Mutating a nanobody against a core-binding domain

The surface this nanobody covers is a patch of helices and an adjoining loop on a core-binding (CB) domain-containing protein from Actinomycetota. All structures and binding changes here are predictions, not measurements.

Target: MAGTLARTLEEFLTRYQLAFGLDQDARLAAARRQRRVDGAPETLRPTVRPFCDHLIRSRERARRAGTHPRADSTIEGTLSIVRDLARFLADERDKTEWATVQTVDVEAFLNAQFANRRRRLSTARQFFRWARRNKLVLVDPTTAITLSPSRGFAGKTLTIPEQRRLFRR

Starting nanobody: EVQLQESGGGLVQAGGSLRLSCAASGRTSSIYNMGWFRQAPGKEREFVAEIKWRGGSTYYADSVKGRFTISRDNAKNTVYLQMNSLKPEDTAVYYCAANSVSVVSVDYWGQGTQVTVSS

The two are predicted to dock like this:
């Protein structure tokens, strides 16, 4: 009862602060978050929107607790990766529901870009852990994924067949 | 299976320019992206630039952004790295890389081409 009322009041006060005290930087940041959510394919977007809300509420809890609230740029980067994941799943893996996503689909997403694979995996894990906790998926498809050095990390030798192809080049 | 052949490496003075090429052959229809990595002696191989085969989106390492440009010629299955305003710190072996997004994800690598930038 008290926790529900406090949550409702918090949402109300937040809306009023946006109406009365929001400065230009805060309005621009909110618009940037909204554009990222809207960039997700229509079929997968309904889950991305509450994930965005979750990130904002988590930042607000950190502020009230005096810990490290995440910067706008960090939240925007997280949303960009989730948007890109949703686009890839829809366009390249024919997924229209998050619950149907398998480990191989997330692996394909990670391998589709050399840059930032570690952060892309970390963000996918953050999203699917949240989705599982909220019963939007039954299984977190990211738990078994590891980033192999032979799949884009410097200094790693490929498998014997891959090494032979490389050195015959 | 994909084979990658780099060319265009060499010796160049600081401030100069060089253009690397990477020709892909074999089962190139499976390629989703191509890019360039580099490795200086005693250092880990580092990402330089990449380009998506569909859509043509590009990504660059911060250390080369504004100086290097990646491009592609789909008819020739070839990717180019235009390197301008070269610095001694750019000295490395440059490797072409490609990745498919099929069921089993495989990275393909070229043999590398030496780029040496003298001060």
């Amino acid at each position: 009862m008290a926790g529900t009322l406090a949550r409702t009041l918090e949402e109300f006060l937040t809306r009023y602060q946006l109406a009365f005290g929001l400065d230009q930087d805060a309005r621009l940041a909110a618009a940037r978050r909204q554009r990222r959510v809207d960039g997700a394919p229509e079929t997968l977007r309904p889950t991305v929107r509450p994930f965005c809300d979750h990130l904002i509420r988590s930042r607000e809890r950190a502020r009230r607790a005096g810990t490290h609230p995440r910067a706008d740029s960090t939240i925007e980067g997280t949303l960009s990766i989730v948007r890109d994941l949703a686009r890839f799943l829809a366009d390249e893996r024919d997924k229209t529901e998050w619950a149907t996503v398998q480990t191989v689909d997330v692996e394909a997403f990670l391998n589709a870009q050399f840059a930032n694979r570690r952060r892309r995996l970390s963000t996918a894990r953050q999203f699917f852990r949240w989705a599982r906790r909220n019963k939007l998926v039954l299984v977190d498809p990211t738990t078994a994924i590891t980033l192999s050095p032979s799949r884009g990390f410097a200094g790693k030798t490929l498998t014997i067949p891959e090494q032979r192809r490389l050195f015959r080049r | 299976e994909v084979q990658l052949q780099e060319s265009g490496g060499g010796l160049v003075q600081a401030g100069g320019s060089l253009r690397l090429s990477c020709a892909a052959s074999g089962r190139t229809s499976s390629i989703y992206n191509m890019g360039w990595f580099r490795q200086a002696p005693g250092k880990e191989r580092e990402f330089v630039a990449e380009i998506k085969w569909r859509g043509g989106s590009t990504y660059y390492a911060d250390s080369v952004k504004g100086r290097f440009t990646i491009s592609r010629d789909n008819a020739k299955n070839t990717v180019y790295l235009q390197m301008n305003s070269l610095k001694p710190e750019d000295t490395a072996v440059y490797y072409c890389a490609a990745n498919s997004v099929s069921v089993v994800s495989v990275d393909y690598w070229g043999q590398g081409t030496q780029v040496t930038v003298s001060s």

Numbering is sequential along each chain, not an antibody scheme. Initially, target F114 sits among binder N33, F37, F47, E50, A97 and N99, while binder R54 and D107 form salt bridges with target E92 and R117. Each mutant is compared with the template, the best design so far.

1. Q: Assess whether N33K with N99S damages predicted binding. A: It does; binding suffers. Binder N33 (CDR1) hydrogen-bonds to the backbone of target A112, N99 (CDR3) touches target N111, and both flank target F114. The mutant cannot be placed reliably. Lysine may be awkward beside that ring, or serine too short. The template stays.

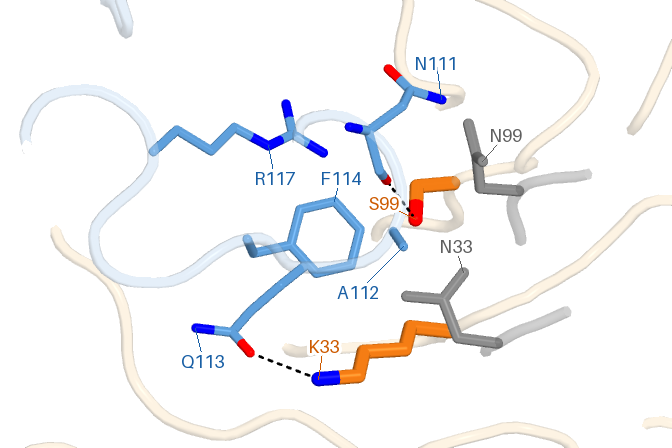
N33K and N99S near target N111, A112 and F114, with old side chains gray, new ones orange and target residues blue. Dashes in these pictures mark polar contacts in a single prediction; the text follows the consensus of the predictions, so the two can differ.

2. Q: If we make G35S and R54P, do we lose predicted affinity? A: Yes, it falls sharply. Binder G35 (CDR1) grazes target F114, so serine might crowd the ring. Proline cannot make the salt bridge from R54 (CDR2) to target E92, and it restricts the backbone. No dependable structure tells us which matters, and neither is kept.

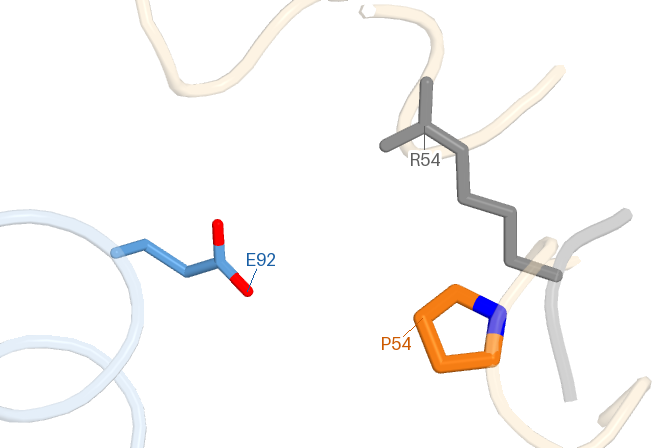
R54P beside target E92.

3. Q: How do N99D and Y108L change predicted affinity? A: They probably lower it greatly, and are dropped. Binder Y108 (CDR3) has no lasting target contact, whereas N99 lies against target N111 and F114. Aspartate could put an unpaired charge there, though the mutant's placement is too uncertain to tell.

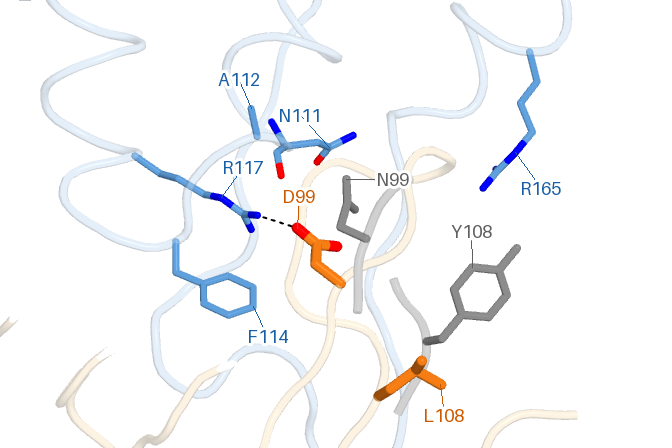
N99D and Y108L with target N111, F114, R117 and R165.

4. Q: Would Y32I with R54M hurt how this binder sticks to the target? A: Yes, it's predicted to hurt. Binder Y32 (CDR1) rests on target F88, E92 and A112. Isoleucine lacks its broad ring, and methionine lacks the charge that pairs R54 with target E92. Either could matter, but no trustworthy complex emerges. The template stands.

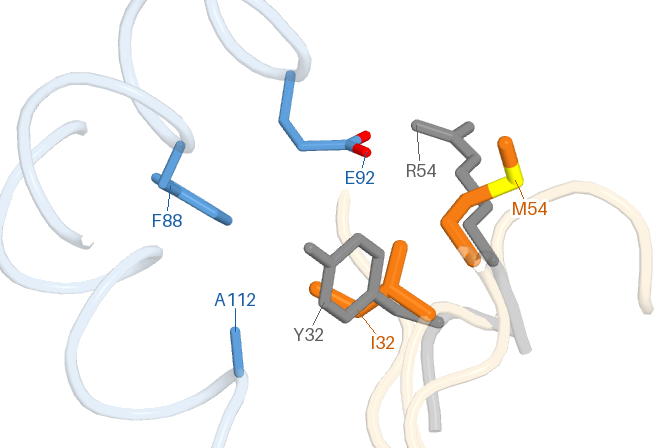
Y32I and R54M near target F88, E92 and A112.

5. Q: Do E50Q and Y108N make this a better binder? A: No, a far worse one in the prediction, so both go. Binder E50 (CDR2) hydrogen-bonds to the backbone of target F114 and A115, while Y108 makes no regular contact. Neutral glutamine may accept those bonds less well, although the mutant's position is unresolved.

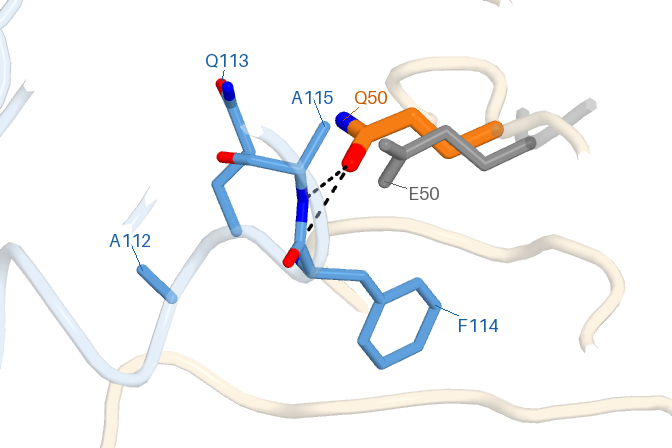
E50Q beside target Q113, F114 and A115.

6. Q: Assess whether N33L with S105G damages predicted binding. A: It doesn't; binding improves, making this the template. Binder L33 trades the hydrogen bond to target A112 for contact with target Q113 and F114, plausibly a good nonpolar fit. In CDR3, S105 leaned on target N111; G105 hydrogen-bonds to it through the backbone, as does binder V103. The nanobody shifts, bringing its V104 against target V104 and E107, while its Y32 leaves target F88 and its K52 leaves target Q113. The mutations share the credit.

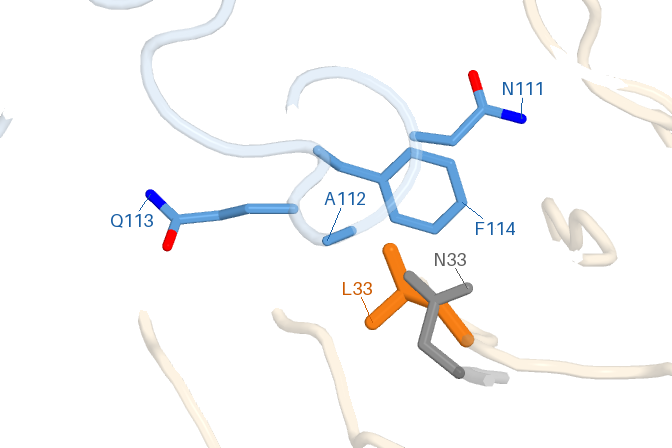
N33L near target A112, Q113 and F114.

7. Q: If we make G55S and V101L, do we lose predicted affinity? A: No, we gain it, and both join the template. Binder V101 (CDR3) has lost steady contact in the shifted arrangement, but the longer leucine reaches target F88, A108 and A112. Binder V103 loses its bond to target N111. Position 55 (CDR2) makes no consistent contact either way, so covering this nonpolar patch is the likelier, though unproven, cause.

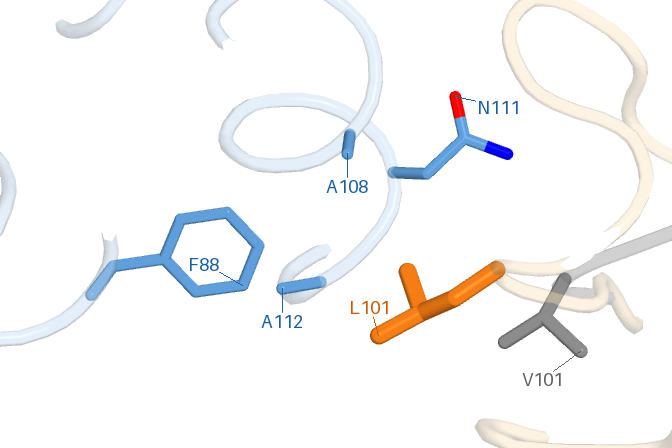
V101L among target F88, A108 and A112.

8. Q: How do Y59W and L101I change predicted affinity? A: They probably lower it, so the template holds. Binder W59 (CDR2) touches target A115 as tyrosine did, and I101 keeps leucine's partners while adding target E92. However, the nanobody moves, and its G105 loses the bond to target N111. Touching more residues need not mean fitting better.

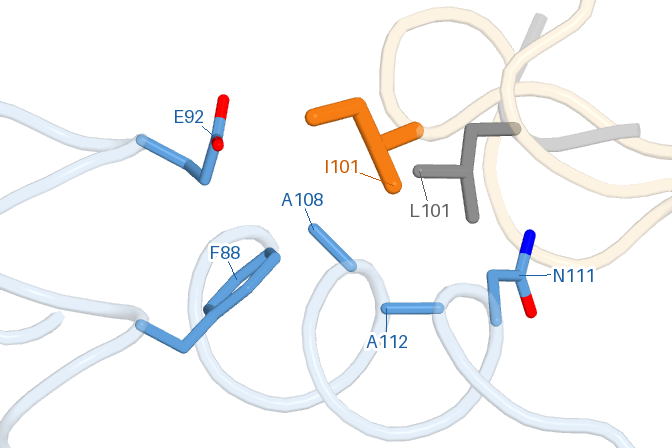
L101I among target F88, E92, A108 and A112.

9. Q: Would E50D with D107E hurt how this binder sticks? A: Yes, it's predicted to hurt badly. The shorter binder D50 keeps its backbone bond to target F114 but loses A115 and Q113. The longer E107 (CDR3) loses the salt bridge to target R117. The nanobody resettles, gaining some contacts but separating its N99 from target N111. Both charges are preserved, so reach seems to matter. Neither mutation is kept.

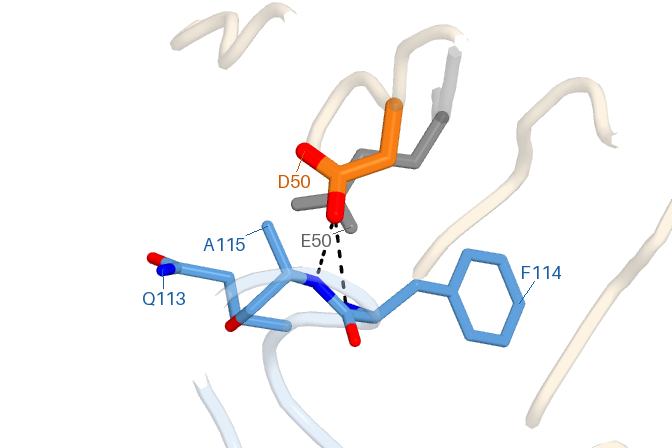
D50, from mutation E50D, beside target Q113, F114 and A115.

10. Q: Do R54H and S102E make this a better binder? A: Yes, they are predicted to, and this becomes the template. Binder R54 no longer bridges to target E92 by this stage, and neither position 54 nor 102 (CDR3) holds a target contact before or after. Binder V103 regains its backbone bond to target N111, but direct contacts don't explain the gain.

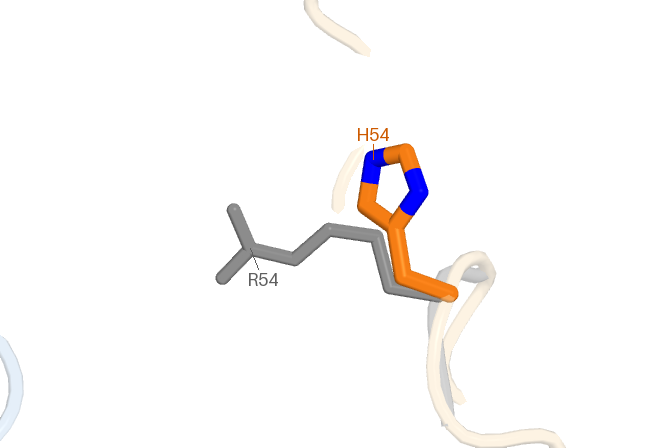
R54H, with the old binder laid onto the new pose and no target residue near enough to draw.

11. Q: Assess whether A98V with V106S damages predicted binding. A: It does; binding suffers heavily, and both are discarded. In CDR3, position 98 only brushes target F114 either way, while S106 gives up valine's contact with target T159 and just skims N111. The nanobody slides, and its N99 and S100 lose hydrogen bonds to target N111, suggesting that these side chains help position the loop.

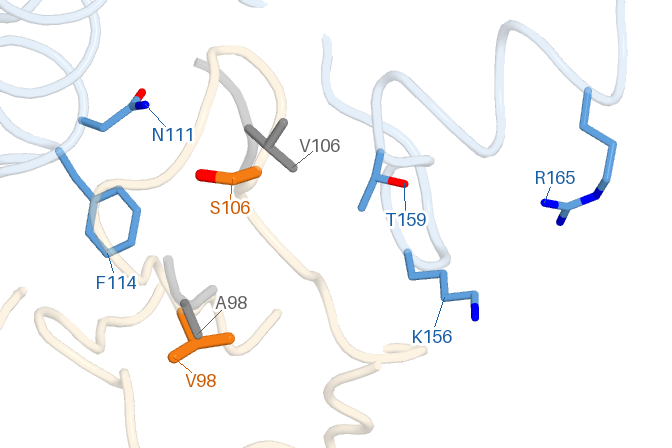
A98V and V106S near target N111, F114 and T159.

12. Q: If we make Y32F and E50N, do we lose predicted affinity? A: Yes, it falls steeply, leaving the template unchanged. Binder F32 touches target A112 just as tyrosine did. N50 still meets target F114 but loses both backbone hydrogen bonds, and binder V103 loses its bond to target N111. The shorter, uncharged residue at 50 is the likelier cause.

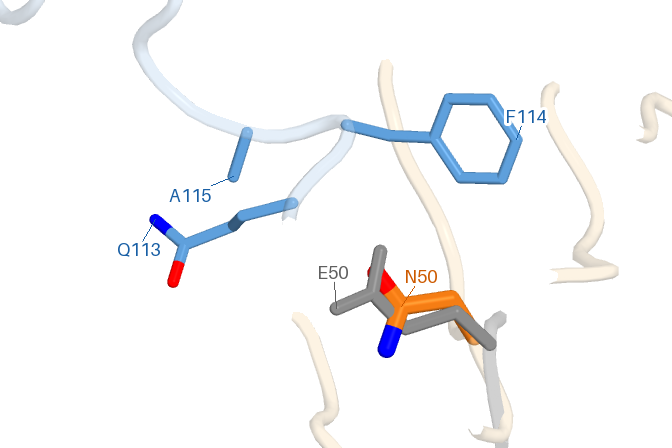
E50N beside target Q113, F114 and A115.

13. Q: How do N99T and L101G change predicted affinity? A: They probably lower it a great deal, so neither stays. Binder T99 touches target F114 instead of bonding to the backbone of N111. G101 bonds to target N111 but has no side chain to cover F88, E92 and A108. The nanobody repositions, and its D107 loses target R117. New contacts elsewhere apparently cannot compensate.

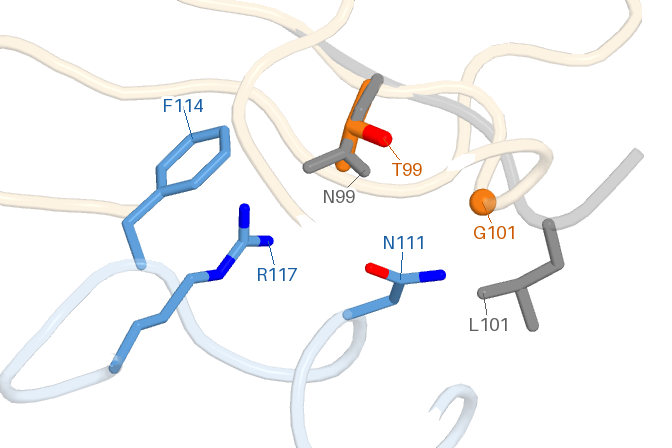
N99T and L101G near target N111, F114 and R117, with the old binder laid onto the new pose.

14. Q: Would L33F with L101K hurt how this binder sticks? A: Yes, it's predicted to hurt severely. Binder L33 fits against target Q113 and F114, where phenylalanine may be too bulky. Lysine would bring charge to the partly nonpolar patch around target F88 and A108. Without a credible complex, both explanations are tentative. The template remains.

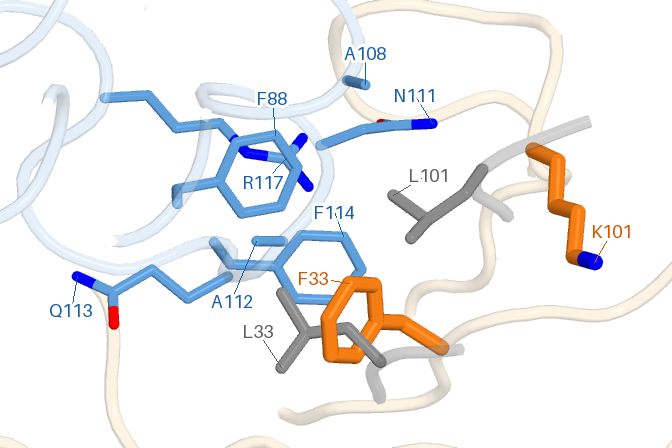
L33F and L101K near target F88, A108, Q113 and F114.

15. Q: Do Y32F and L101H make this a better binder? A: No, a much worse one is predicted, and both are set aside. As the nanobody shifts, its F32 moves from target A112 to N111. Binder H101 leaves target F88, E92 and A108 and makes a backbone bond to N111, while binder S100 loses one. A polar ring seems a poor substitute for leucine.

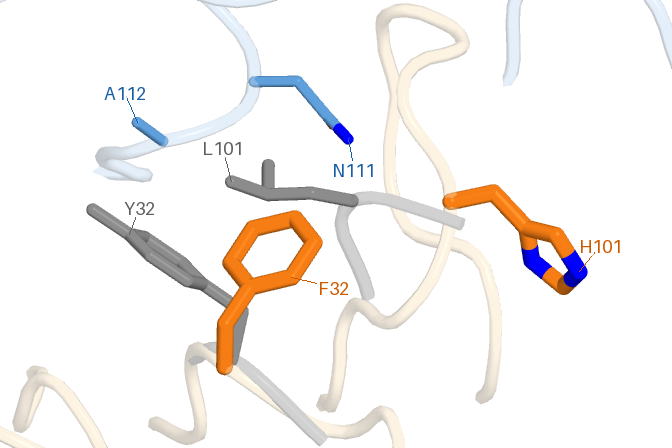
Y32F and L101H near target N111 and A112, with the old binder laid onto the new pose.

16. Q: Assess whether L33F with D107T damages predicted binding. A: It does; binding suffers greatly, and we keep the template. Threonine cannot make binder D107's salt bridge to target R117, and phenylalanine may again crowd target F114. As with the earlier L33F mutant, no convincing placement is found.

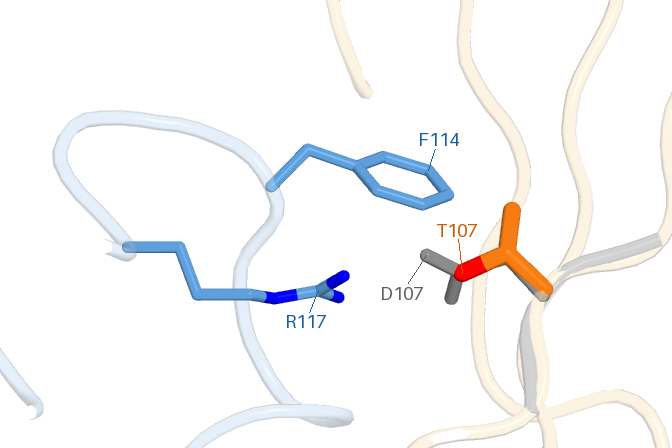
D107T near target F114 and R117, with the mutant laid onto the earlier design's pose.

17. Q: If we make L33I and V106M, do we lose predicted affinity? A: Yes, it falls, so neither is adopted. Binder I33 keeps leucine's partners and adds target A112, but M106 loses target T159. The nanobody shifts, and its N99 and S100 lose their bonds to target N111. V106S came with the same losses, hinting that valine helps seat CDR3.

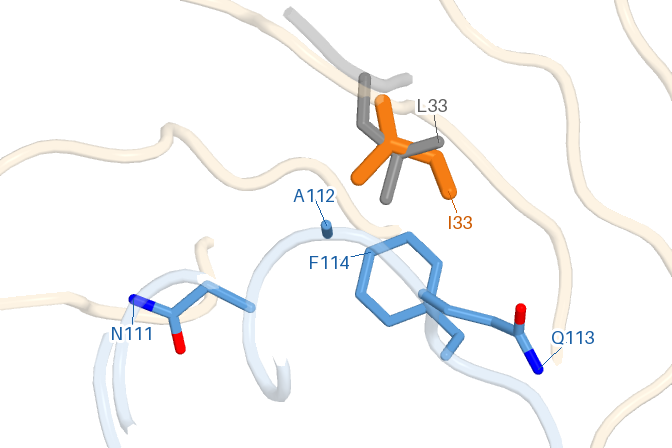
L33I near target A112, Q113 and F114.

The best design is mutant 10, carrying N33L, R54H, G55S, V101L, S102E and S105G. It is predicted to bind far better than the start, with a confidently modelled interface.

Final nanobody: EVQLQESGGGLVQAGGSLRLSCAASGRTSSIYLMGWFRQAPGKEREFVAEIKWHSGSTYYADSVKGRFTISRDNAKNTVYLQMNSLKPEDTAVYYCAANSLEVVGVDYWGQGTQVTVSS

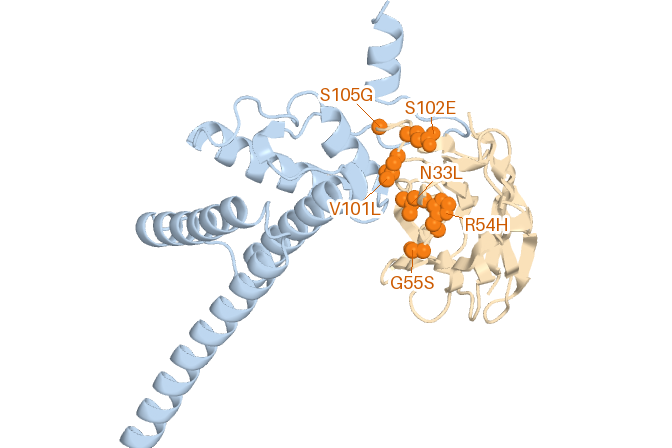
The final complex, with the target pale blue, the binder pale orange and side chains that differ from the start as orange spheres.

What does this target want? Since every mutant pairs two mutations, single-position preferences remain inferences. The predictions favor surrounding target F114 with binder L33, F37, F47 and A97, while a full-length glutamate at 50 holds the backbone of target F114 and A115. They favor leucine at 101 against target F88 and A108, aspartate at 107 opposite target R117, and valine at 106 against target T159. Target N111 is best served by asparagine at binder 99 and backbone hydrogen bonds from binder S100, V103 and G105.

The predictions argue against lysine or phenylalanine at 33, against shortening or neutralizing E50, against replacing N99 or D107, and against tiny or polar residues at 101. Even close substitutes, such as isoleucine for either leucine, appear only in mutants expected to bind worse.